# Nanobody design against a bacterial integron gene cassette protein

Target, a bacterial integron gene cassette protein: MNMQLLQDIVEREFPDIISSTVLGEVNELRIFLNDGSFMDVWLSLKLNGRYSYHWERRALDNTVYRHDNAPHLKWQSVSTFPKHYHDGSEGNVTASYISDDPEMAVREFLLFVRETVTLRNE

Starting nanobody (numbered sequentially, not by an antibody scheme): QVQLVESGGALVQPGGSLRLSCAASGFTLSNYAVRWYRQAPGKEREWVAGILMFLGIPSYEDSVKGRFTISRDDARNTVYLQMNSLKPEDTAVYYCAAIDAWRITVGGEYAYWGQGTQVTVSS

Predicted starting complex, target first:
Amino acid sequence: MNMQLLQDIVEREFPDIISSTVLGEVNELRIFLNDGSFMDVWLSLKLNGRYSYHWERRALDNTVYRHDNAPHLKWQSVSTFPKHYHDGSEGNVTASYISDDPEMAVREFLLFVRETVTLRNE
Amino acid sequence: QVQLVESGGALVQPGGSLRLSCAASGFTLSNYAVRWYRQAPGKEREWVAGILMFLGIPSYEDSVKGRFTISRDDARNTVYLQMNSLKPEDTAVYYCAAIDAWRITVGGEYAYWGQGTQVTVSS
């Protein structure tokens, strides 16, 4: 996956919530958000189809949100395993319905960010 | 024709339960953000609960957390709001809205609104 393509997509489509973006060293995109939080997009170069979409808010309200498909055995009971969703904290794990297509997934998760920030009046 | 219709509002006693329905016709809810709002007489409309249909992720305003639950029936193109442990302060007209989150970034919100359903909690 071309990470510059993802960078172009998010900057074009989400300028209302994004302050800046940075391409990382190992197929990683960091998206800085207007509220001071950030999202890390990681697509494995080595493990085909392995990903992580992480929204980091610990500095704001001590929460994290993440969709990933790492097949950790402790999540094997999740109905969408290996896909799982960390909902507000690392230990609160539920089903993940995020798209496996990175272009769709990054849009879906940024729409979640926008809805969450809108409803919190941030 | 595009339509979003709420139903299920009624008069109930404090501590009672109701299930509201938000049914869409003419479009499919699965790509929308569905939100429930309420408006009591003389007050501004306030957000109550919502769900991002494409992710299946619900959210709730603090005063209703643990009492209200959003669910869905995709075959019926309907979202529900289950309201338990109702209090007099929950008395309001309840509205559902379907927001096309995929179009929101280009200078406008694409939303459909229902006409509302009255919920009255009174002894």
């Amino acid at each position: 996956m071309n990470m510059q393509l993802l960078q172009d997509i998010v900057e074009r489509e989400f300028p209302d919530i994004i302050s800046s973006t940075v391409l990382g060293e190992v197929n990683e995109l960091r998206i800085f958000l207007n509220d001071g939080s950030f999202m890390d997009v990681w697509l494995s170069l080595k493990l085909n189809g392995r990903y992580s979409y992480h929204w980091e808010r610990r500095a704001l309200d001590n929460t994290v949100y993440r969709h990933d498909n790492a097949p950790h055995l402790k999540w094997q009971s999740v109905s969408t395993f290996p896909k799982h969703y960390h909902d507000g904290s690392e230990g609160n794990v539920t089903a993940s319905y995020i798209s496996d297509d990175p272009e769709m997934a990054v849009r879906e998760f940024l729409l979640f960010v926008r809805e969450t920030v809108t409803l919190r009046n941030e | 024709q595009v339509q979003l219709v709420e139903s299920g509002g009624a008069l109930v006693q404090p501590g009672g339960s109701l299930r509201l329905s938000c049914a869409a016709s003419g479009f499919t809810l699965s790509n929308y953000a569905v939100r429930w709002y309420r408006q009591a007489p003389g007050k501004e409309r306030e957000w109550v609960a919502g769900i991002l249909m494409f992710l299946g992720i619900p959210s709730y305003e603090d005063s209703v957390k643990g009492r209200f639950t959003i669910s869905r029936d995709d075959a019926r193109n309907t979202v529900y709001l289950q309201m338990n442990s109702l209090k007099p302060e929950d008395t309001a007209v309840y509205y559902c809205a379907a927001i096309d989150a995929w179009r929101i970034t280009v200078g406008g919100e694409y939303a459909y609104w229902g006409q509302g359903t009255q919920v009255t909690v009174s002894s």

All structures and changes in binding described here were predicted, not measured.

Trial 1. The replacements F54S/I104Y were modeled, and they appeared to impair binding relative to the starting design, which remained the baseline. In CDR2, Phe54 had rested against target Glu108 and Leu111, whereas the small serine kept no stable contact. In CDR3, Tyr104 lay against target Arg114 as isoleucine had, while binder Leu52 shifted from target Glu115 to Leu111. The lost aromatic packing was a plausible cost, although neither replacement was tested alone.

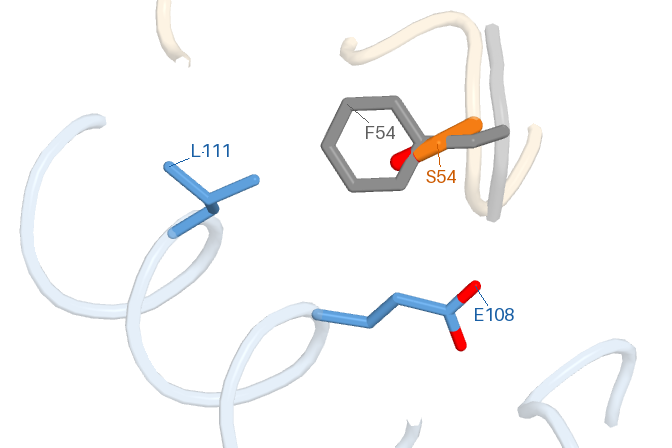
F54S beside target Glu108 and Leu111, with the old side chain in gray, the new one in orange and target residues in blue. Dashes in these pictures mark polar contacts in a single prediction; the text goes by what most predictions agree on, which may be fewer bonds.

Trial 2. All told, the F54Y/T105S variant was predicted to bind much more weakly than the baseline. Phe54 had met target Glu108 and Leu111, and Thr105 in CDR3 had met target Glu13. The variant could not be placed reliably on the target, so no contacts explained why adding a hydroxyl and removing a methyl cost so much.

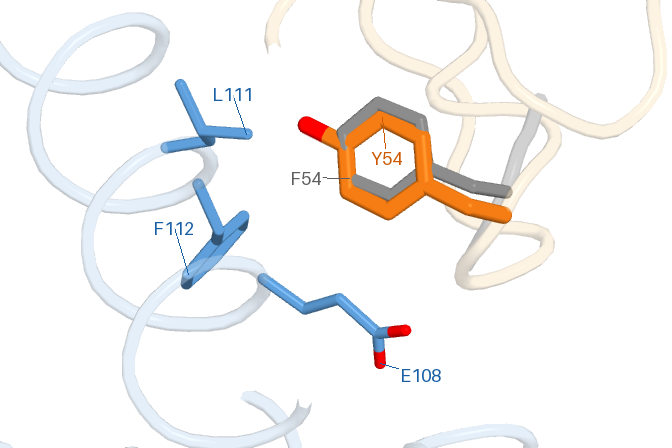
F54Y with target Glu108, Leu111 and Phe112.

Trial 3. Predicted binding after A101L/G107R improved, and both CDR3 replacements entered the baseline. Ala101 had only grazed target Leu111 and Arg114. Leu101 packed against target Leu111 and Glu115, and its backbone formed a hydrogen bond to Arg114. Binder position 107 made no lasting contact as glycine or arginine. The larger hydrophobic side chain at 101 probably covered the target helix better, though a contribution from Arg107 could not be excluded.

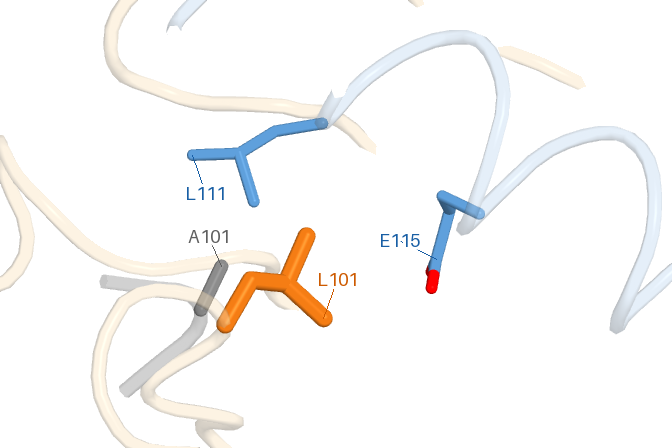
A101L with target Leu111 and Glu115.

Trial 4. Modeling L101W/W102R suggested severely impaired binding, and the pair was dropped. Leu101 had covered target Leu111 and Glu115, while its CDR3 neighbor Trp102 had spanned target Met104, Arg107, Glu108 and Leu111. No dependable complex emerged. Tryptophan may have been too bulky at 101, and arginine at 102 would have traded a broad ring for a positive charge near target Arg107.

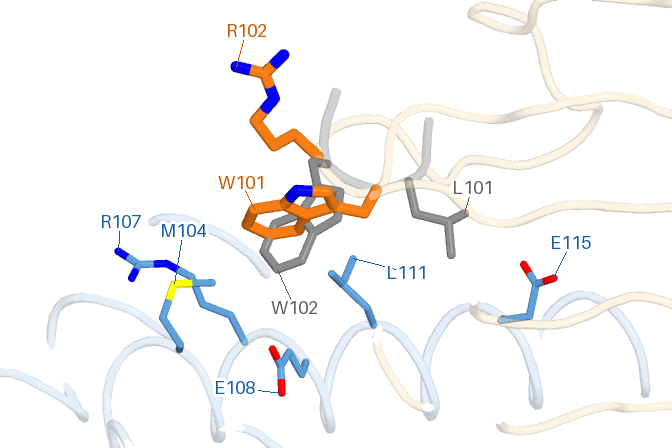
L101W/W102R with target Met104, Arg107, Glu108, Leu111 and Glu115.

Trial 5. Overall, the I99R/I104L variant was computed to bind far more weakly and was not kept. In CDR3, Ile99 had made no stable contact, but Arg99 formed a salt bridge with target Glu115. Binder Tyr37 also gained a hydrogen bond to target Glu122, while Leu104 only brushed target Arg114, where isoleucine had packed. These contacts did not explain so large a decline. One possibility was that Arg99 competed with binder Arg35, which had paired with the same glutamate from the start.

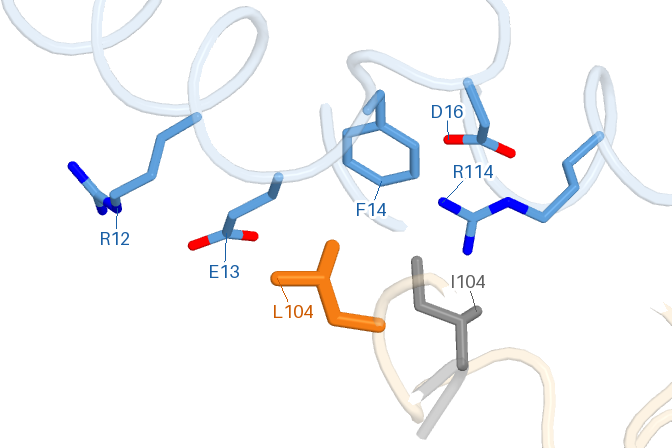
I104L with target Arg12, Glu13, Phe14, Asp16 and Arg114.

Trial 6. Binding after A33S/L101V/I104A/G108R was predicted to fall sharply, and the baseline stood. Ala33 in CDR1 had lightly touched target Glu115, Leu101 had lain on target Leu111 and Glu115, and Ile104 had met target Arg114. Gly108 had no regular partner. The variant's position on the target was uncertain. Shortening two CDR3 side chains may have removed useful packing, but the four effects could not be separated.

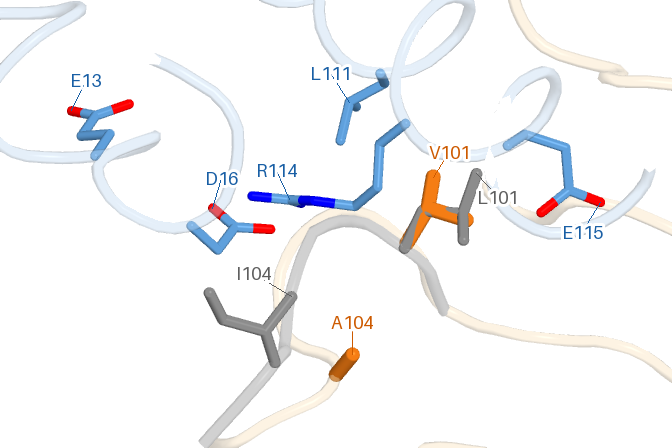
L101V/I104A, with the variant laid onto the earlier design's pose, beside target Glu13, Asp16, Leu111, Arg114 and Glu115.

Trial 7. The pair modeled here was L52I/I104S, which appeared to enhance binding and was carried forward. In CDR2, Ile52 contacted target Phe112 and Glu115, just as leucine had. Ser104 gave up the packing against target Arg114, and binder Leu101 lost its backbone hydrogen bond to that residue. The contacts therefore offered no clear reason for the gain. Isoleucine, which branches closer to the backbone, may have fitted the same surface better, and the two lost contacts seemed dispensable here.

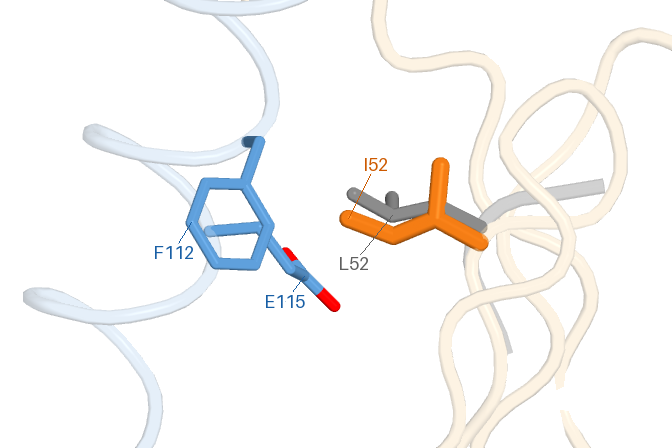
L52I with target Phe112 and Glu115.

Trial 8. Taken together, R35H/I52L/I57N/W102R gave far weaker predicted binding and was discarded. Arg35 in CDR1 had formed a salt bridge with target Glu115 and leaned on Leu119. Ile52 and Ile57 had shared target Phe112, with Ile57 also reaching target Tyr85, and Trp102 had covered the target helix from Met104 to Leu111. No trustworthy arrangement was found for the variant. A shorter, mostly neutral histidine would probably lose the salt bridge, and polar residues at 57 and 102 would suit those largely nonpolar patches poorly.

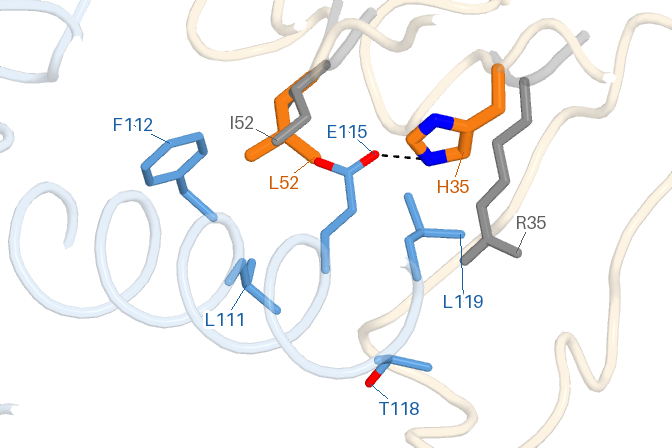
R35H/I52L with target Leu111, Phe112, Glu115, Thr118 and Leu119.

Trial 9. Computed binding after I52L/E109Q was reduced, so the baseline was retained. Leu52 touched target Phe112 and Glu115 as isoleucine had, and CDR3 position 109 had no persistent contact before or after. Alongside trial 7, this suggested a preference for the shape of isoleucine at 52, although the removal of a negative charge at 109 could also have mattered.

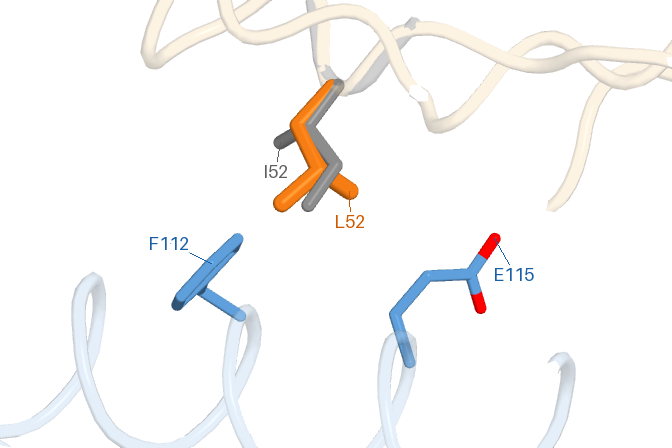
I52L with target Phe112 and Glu115.

Trial 10. When R35L/I52T/F54L/L55V was modeled, it appeared to impair binding greatly and was set aside. The original residues had engaged target Ile98, Glu108, Phe112, Glu115 and Leu119. The variant sat differently, with Leu35 on target Arg58 and Ala59, Thr52 on target Gly36, Leu54 on target Phe32, and Val55 without a stable partner. Removing the salt bridge while trimming CDR2 probably left too little to hold the original site.

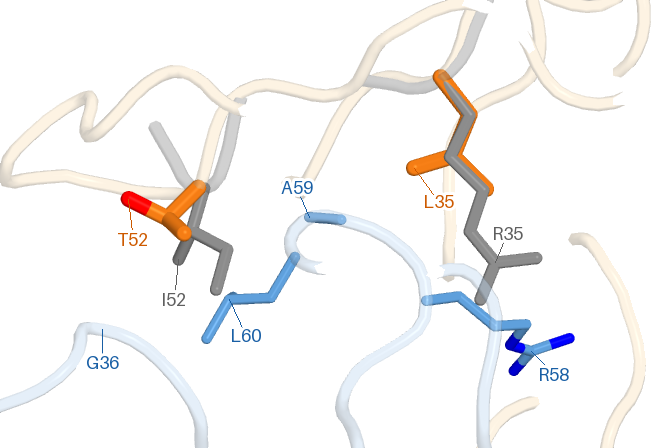
R35L/I52T, with the old binder laid onto the new pose, beside target Gly36, Arg58, Ala59 and Leu60.

Trial 11. All told, the F54P/L55E/L101W/T105Y variant was expected to bind much less strongly than the baseline. Phe54 and Leu55 had both lain against target Glu108, with Leu55 also on target Ile98. Leu101 had met target Leu111 and Glu115, and Thr105 no longer had a steady contact. The new complex was too uncertain to interpret. Possible causes included proline constraining CDR2, Glu55 repelling target Glu108, and crowding by Trp101, which trial 4 had also contained.

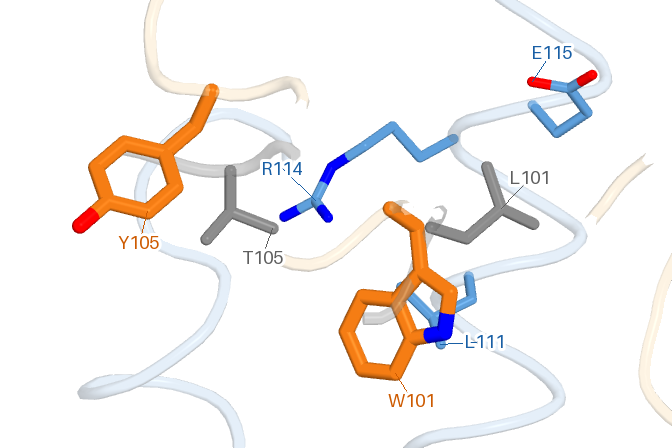
L101W/T105Y, with the variant laid onto the earlier design's pose, beside target Leu111, Arg114 and Glu115.

Trial 12. Predicted binding after M53I/L101A dropped steeply, and neither replacement was kept. Met53 in CDR2 had made no lasting contact, while Leu101 had packed against target Leu111 and Glu115. The variant had no well-defined placement. Returning to alanine presumably gave up the packing gained in trial 3, but the starting design had formed a modeled complex with Ala101, so Ile53 may also have disturbed its loop.

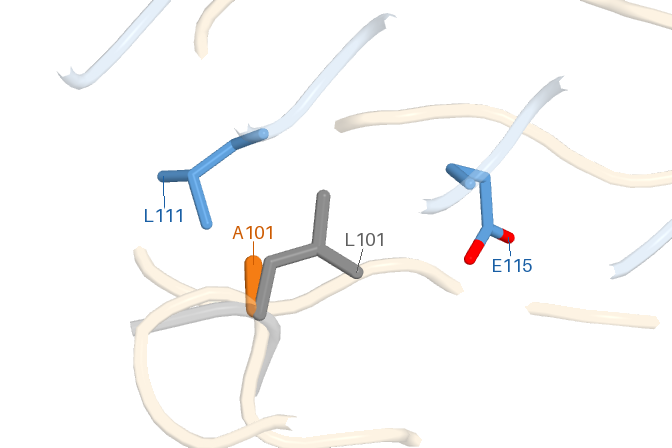
L101A with target Leu111 and Glu115.

Trial 13. The set modeled here was N31G/A33S/G56N/V106T, which appeared to strengthen binding and became the baseline. Where Ala33 had scarcely reached target Glu115, Ser33 formed a hydrogen bond to it. Asn56 in CDR2 settled against target Tyr97, a contact that glycine had lacked. Binder positions 31 and 106 had no stable contacts in either form. A small hydroxyl beside the carboxylate and added packing on the tyrosine could each have helped. A33S had also been part of trial 6, suggesting that the decline there involved its companions.

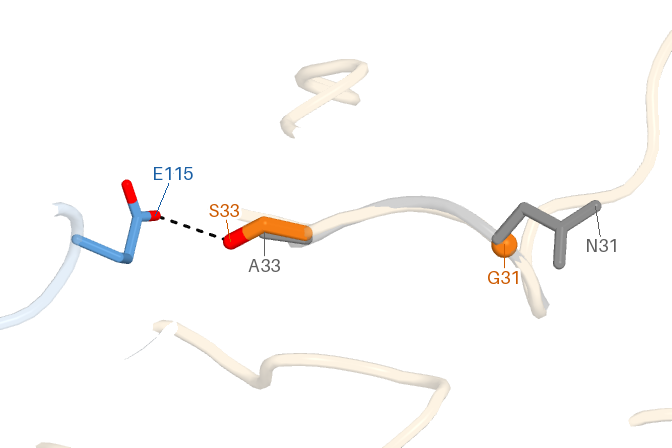
A33S/N31G with target Glu115.

Trial 14. Overall, the L55D/T105K variant was predicted to bind far more weakly, leaving the baseline unchanged. Leu55 had rested on target Ile98 and Glu108, and Thr105 had just skimmed target Arg114. No reliable bound structure was obtained. Each replacement would have brought like charges together, Asp55 near target Glu108 and Lys105 near target Arg114, and aspartate would also have been a poor partner for target Ile98.

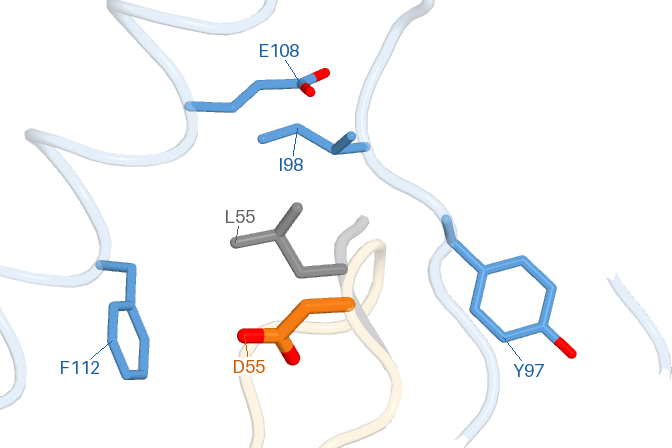
L55D, with the variant laid onto the earlier design's pose, beside target Tyr97, Ile98, Glu108 and Phe112.

Trial 15. Modeled binding after S33T/I52N/N56Y/L101I was greatly reduced, and the set was dropped. Ser33, Ile52 and Leu101 had all contacted target Glu115, with Ile52 also on target Phe112 and Leu101 on target Leu111. Asn56 had met target Tyr97. The variant could not be positioned with confidence. Polar Asn52 may have matched the phenylalanine poorly, and extra branching near the backbone at 33 and 101 may have crowded the glutamate.

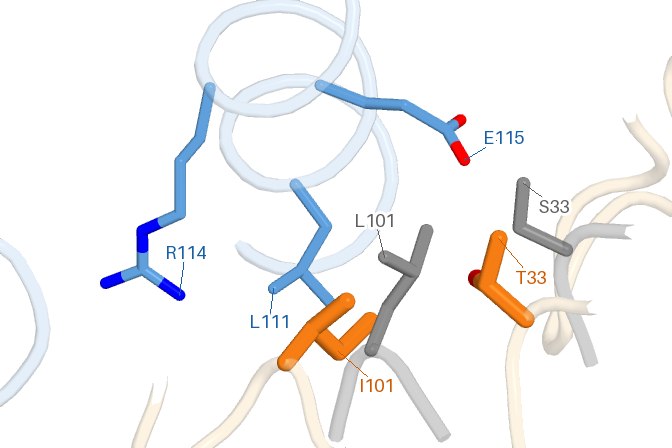
L101I/S33T with target Leu111, Arg114 and Glu115.

Trial 16. Modeling L55Y/L101I indicated a large loss of binding against the baseline. Leu55 had packed against target Ile98 and Glu108, and Leu101 against target Leu111 and Glu115. No credible new contacts could be assigned. Both new side chains offered ample nonpolar surface, which suggested that size or shape mattered at one or both positions.

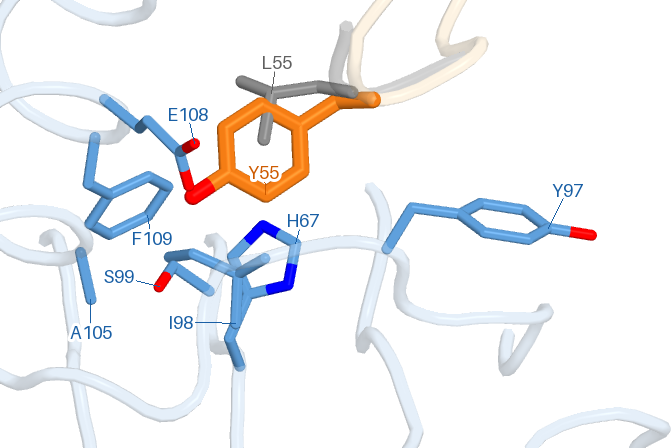
L55Y, with the variant laid onto the earlier design's pose, beside target His67, Tyr97, Ile98, Ser99, Ala105, Glu108 and Phe109.

Trial 17. Taken together, S33T/R35F gave much weaker computed binding and was not adopted. Ser33 had hydrogen-bonded to target Glu115, while Arg35 had paired with the same carboxylate and lain against target Leu119. The variant's bound arrangement was unresolved. Threonine retained a hydroxyl but phenylalanine could not form a salt bridge, making the loss of arginine the likelier cause, though this was not isolated.

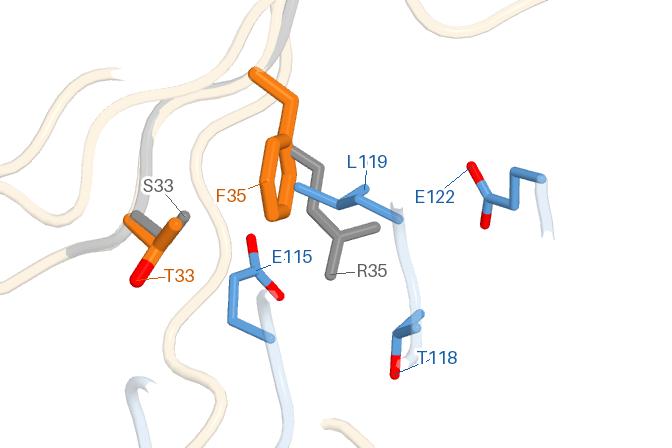
R35F/S33T, with the variant laid onto the earlier design's pose, beside target Glu115, Thr118, Leu119 and Glu122.

The best design overall came from trial 13: QVQLVESGGALVQPGGSLRLSCAASGFTLSGYSVRWYRQAPGKEREWVAGIIMFLNIPSYEDSVKGRFTISRDDARNTVYLQMNSLKPEDTAVYYCAAIDLWRSTTRGEYAYWGQGTQVTVSS

It carried N31G/A33S/L52I/G56N/A101L/I104S/V106T/G107R, had a confidently modeled interface, and was predicted to bind far better than the starting nanobody.

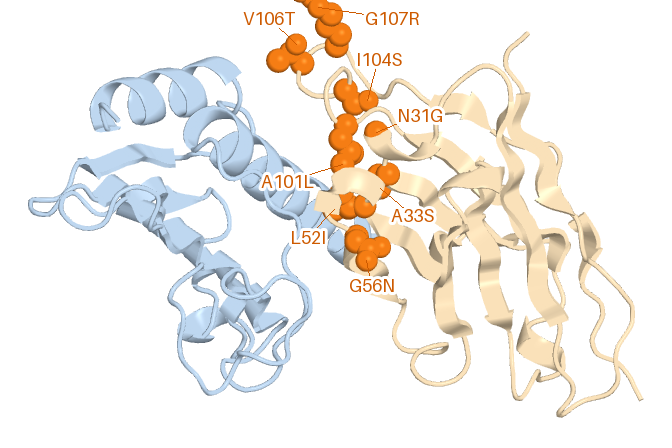
The whole final complex, with the target in pale blue, the binder in pale orange and side chains that differ from the start as orange spheres.

The predictions favored a binder that covered the target helix from Met104 to Leu119 with hydrophobic side chains while giving target Glu115 polar partners. Those partners were a long, positive side chain at binder position 35 (arginine) and a small hydrogen-bond donor at 33 (serine). In CDR3, the favored residues were leucine at 101 over target Leu111 and Glu115, and a broad aromatic, Trp102, over target Met104, Arg107, Glu108 and Leu111. Framework Trp47 covered target Leu119 and was never varied.

In CDR2, the predictions favored aliphatic Ile52 and Ile57 around target Phe112, aromatic Phe54 against target Glu108, Leu55 against target Ile98, and the modest bulk of Asn56 at target Tyr97. Packing on target Arg114 from binder position 104 appeared optional.

The predictions disfavored variants that replaced binder Arg35, Phe54 or Trp102, put an acidic residue at 55, added a second arginine beside target Glu115, or changed the size or branching of binder Leu101. Because every trial combined replacements, each preference at a single position remained an inference.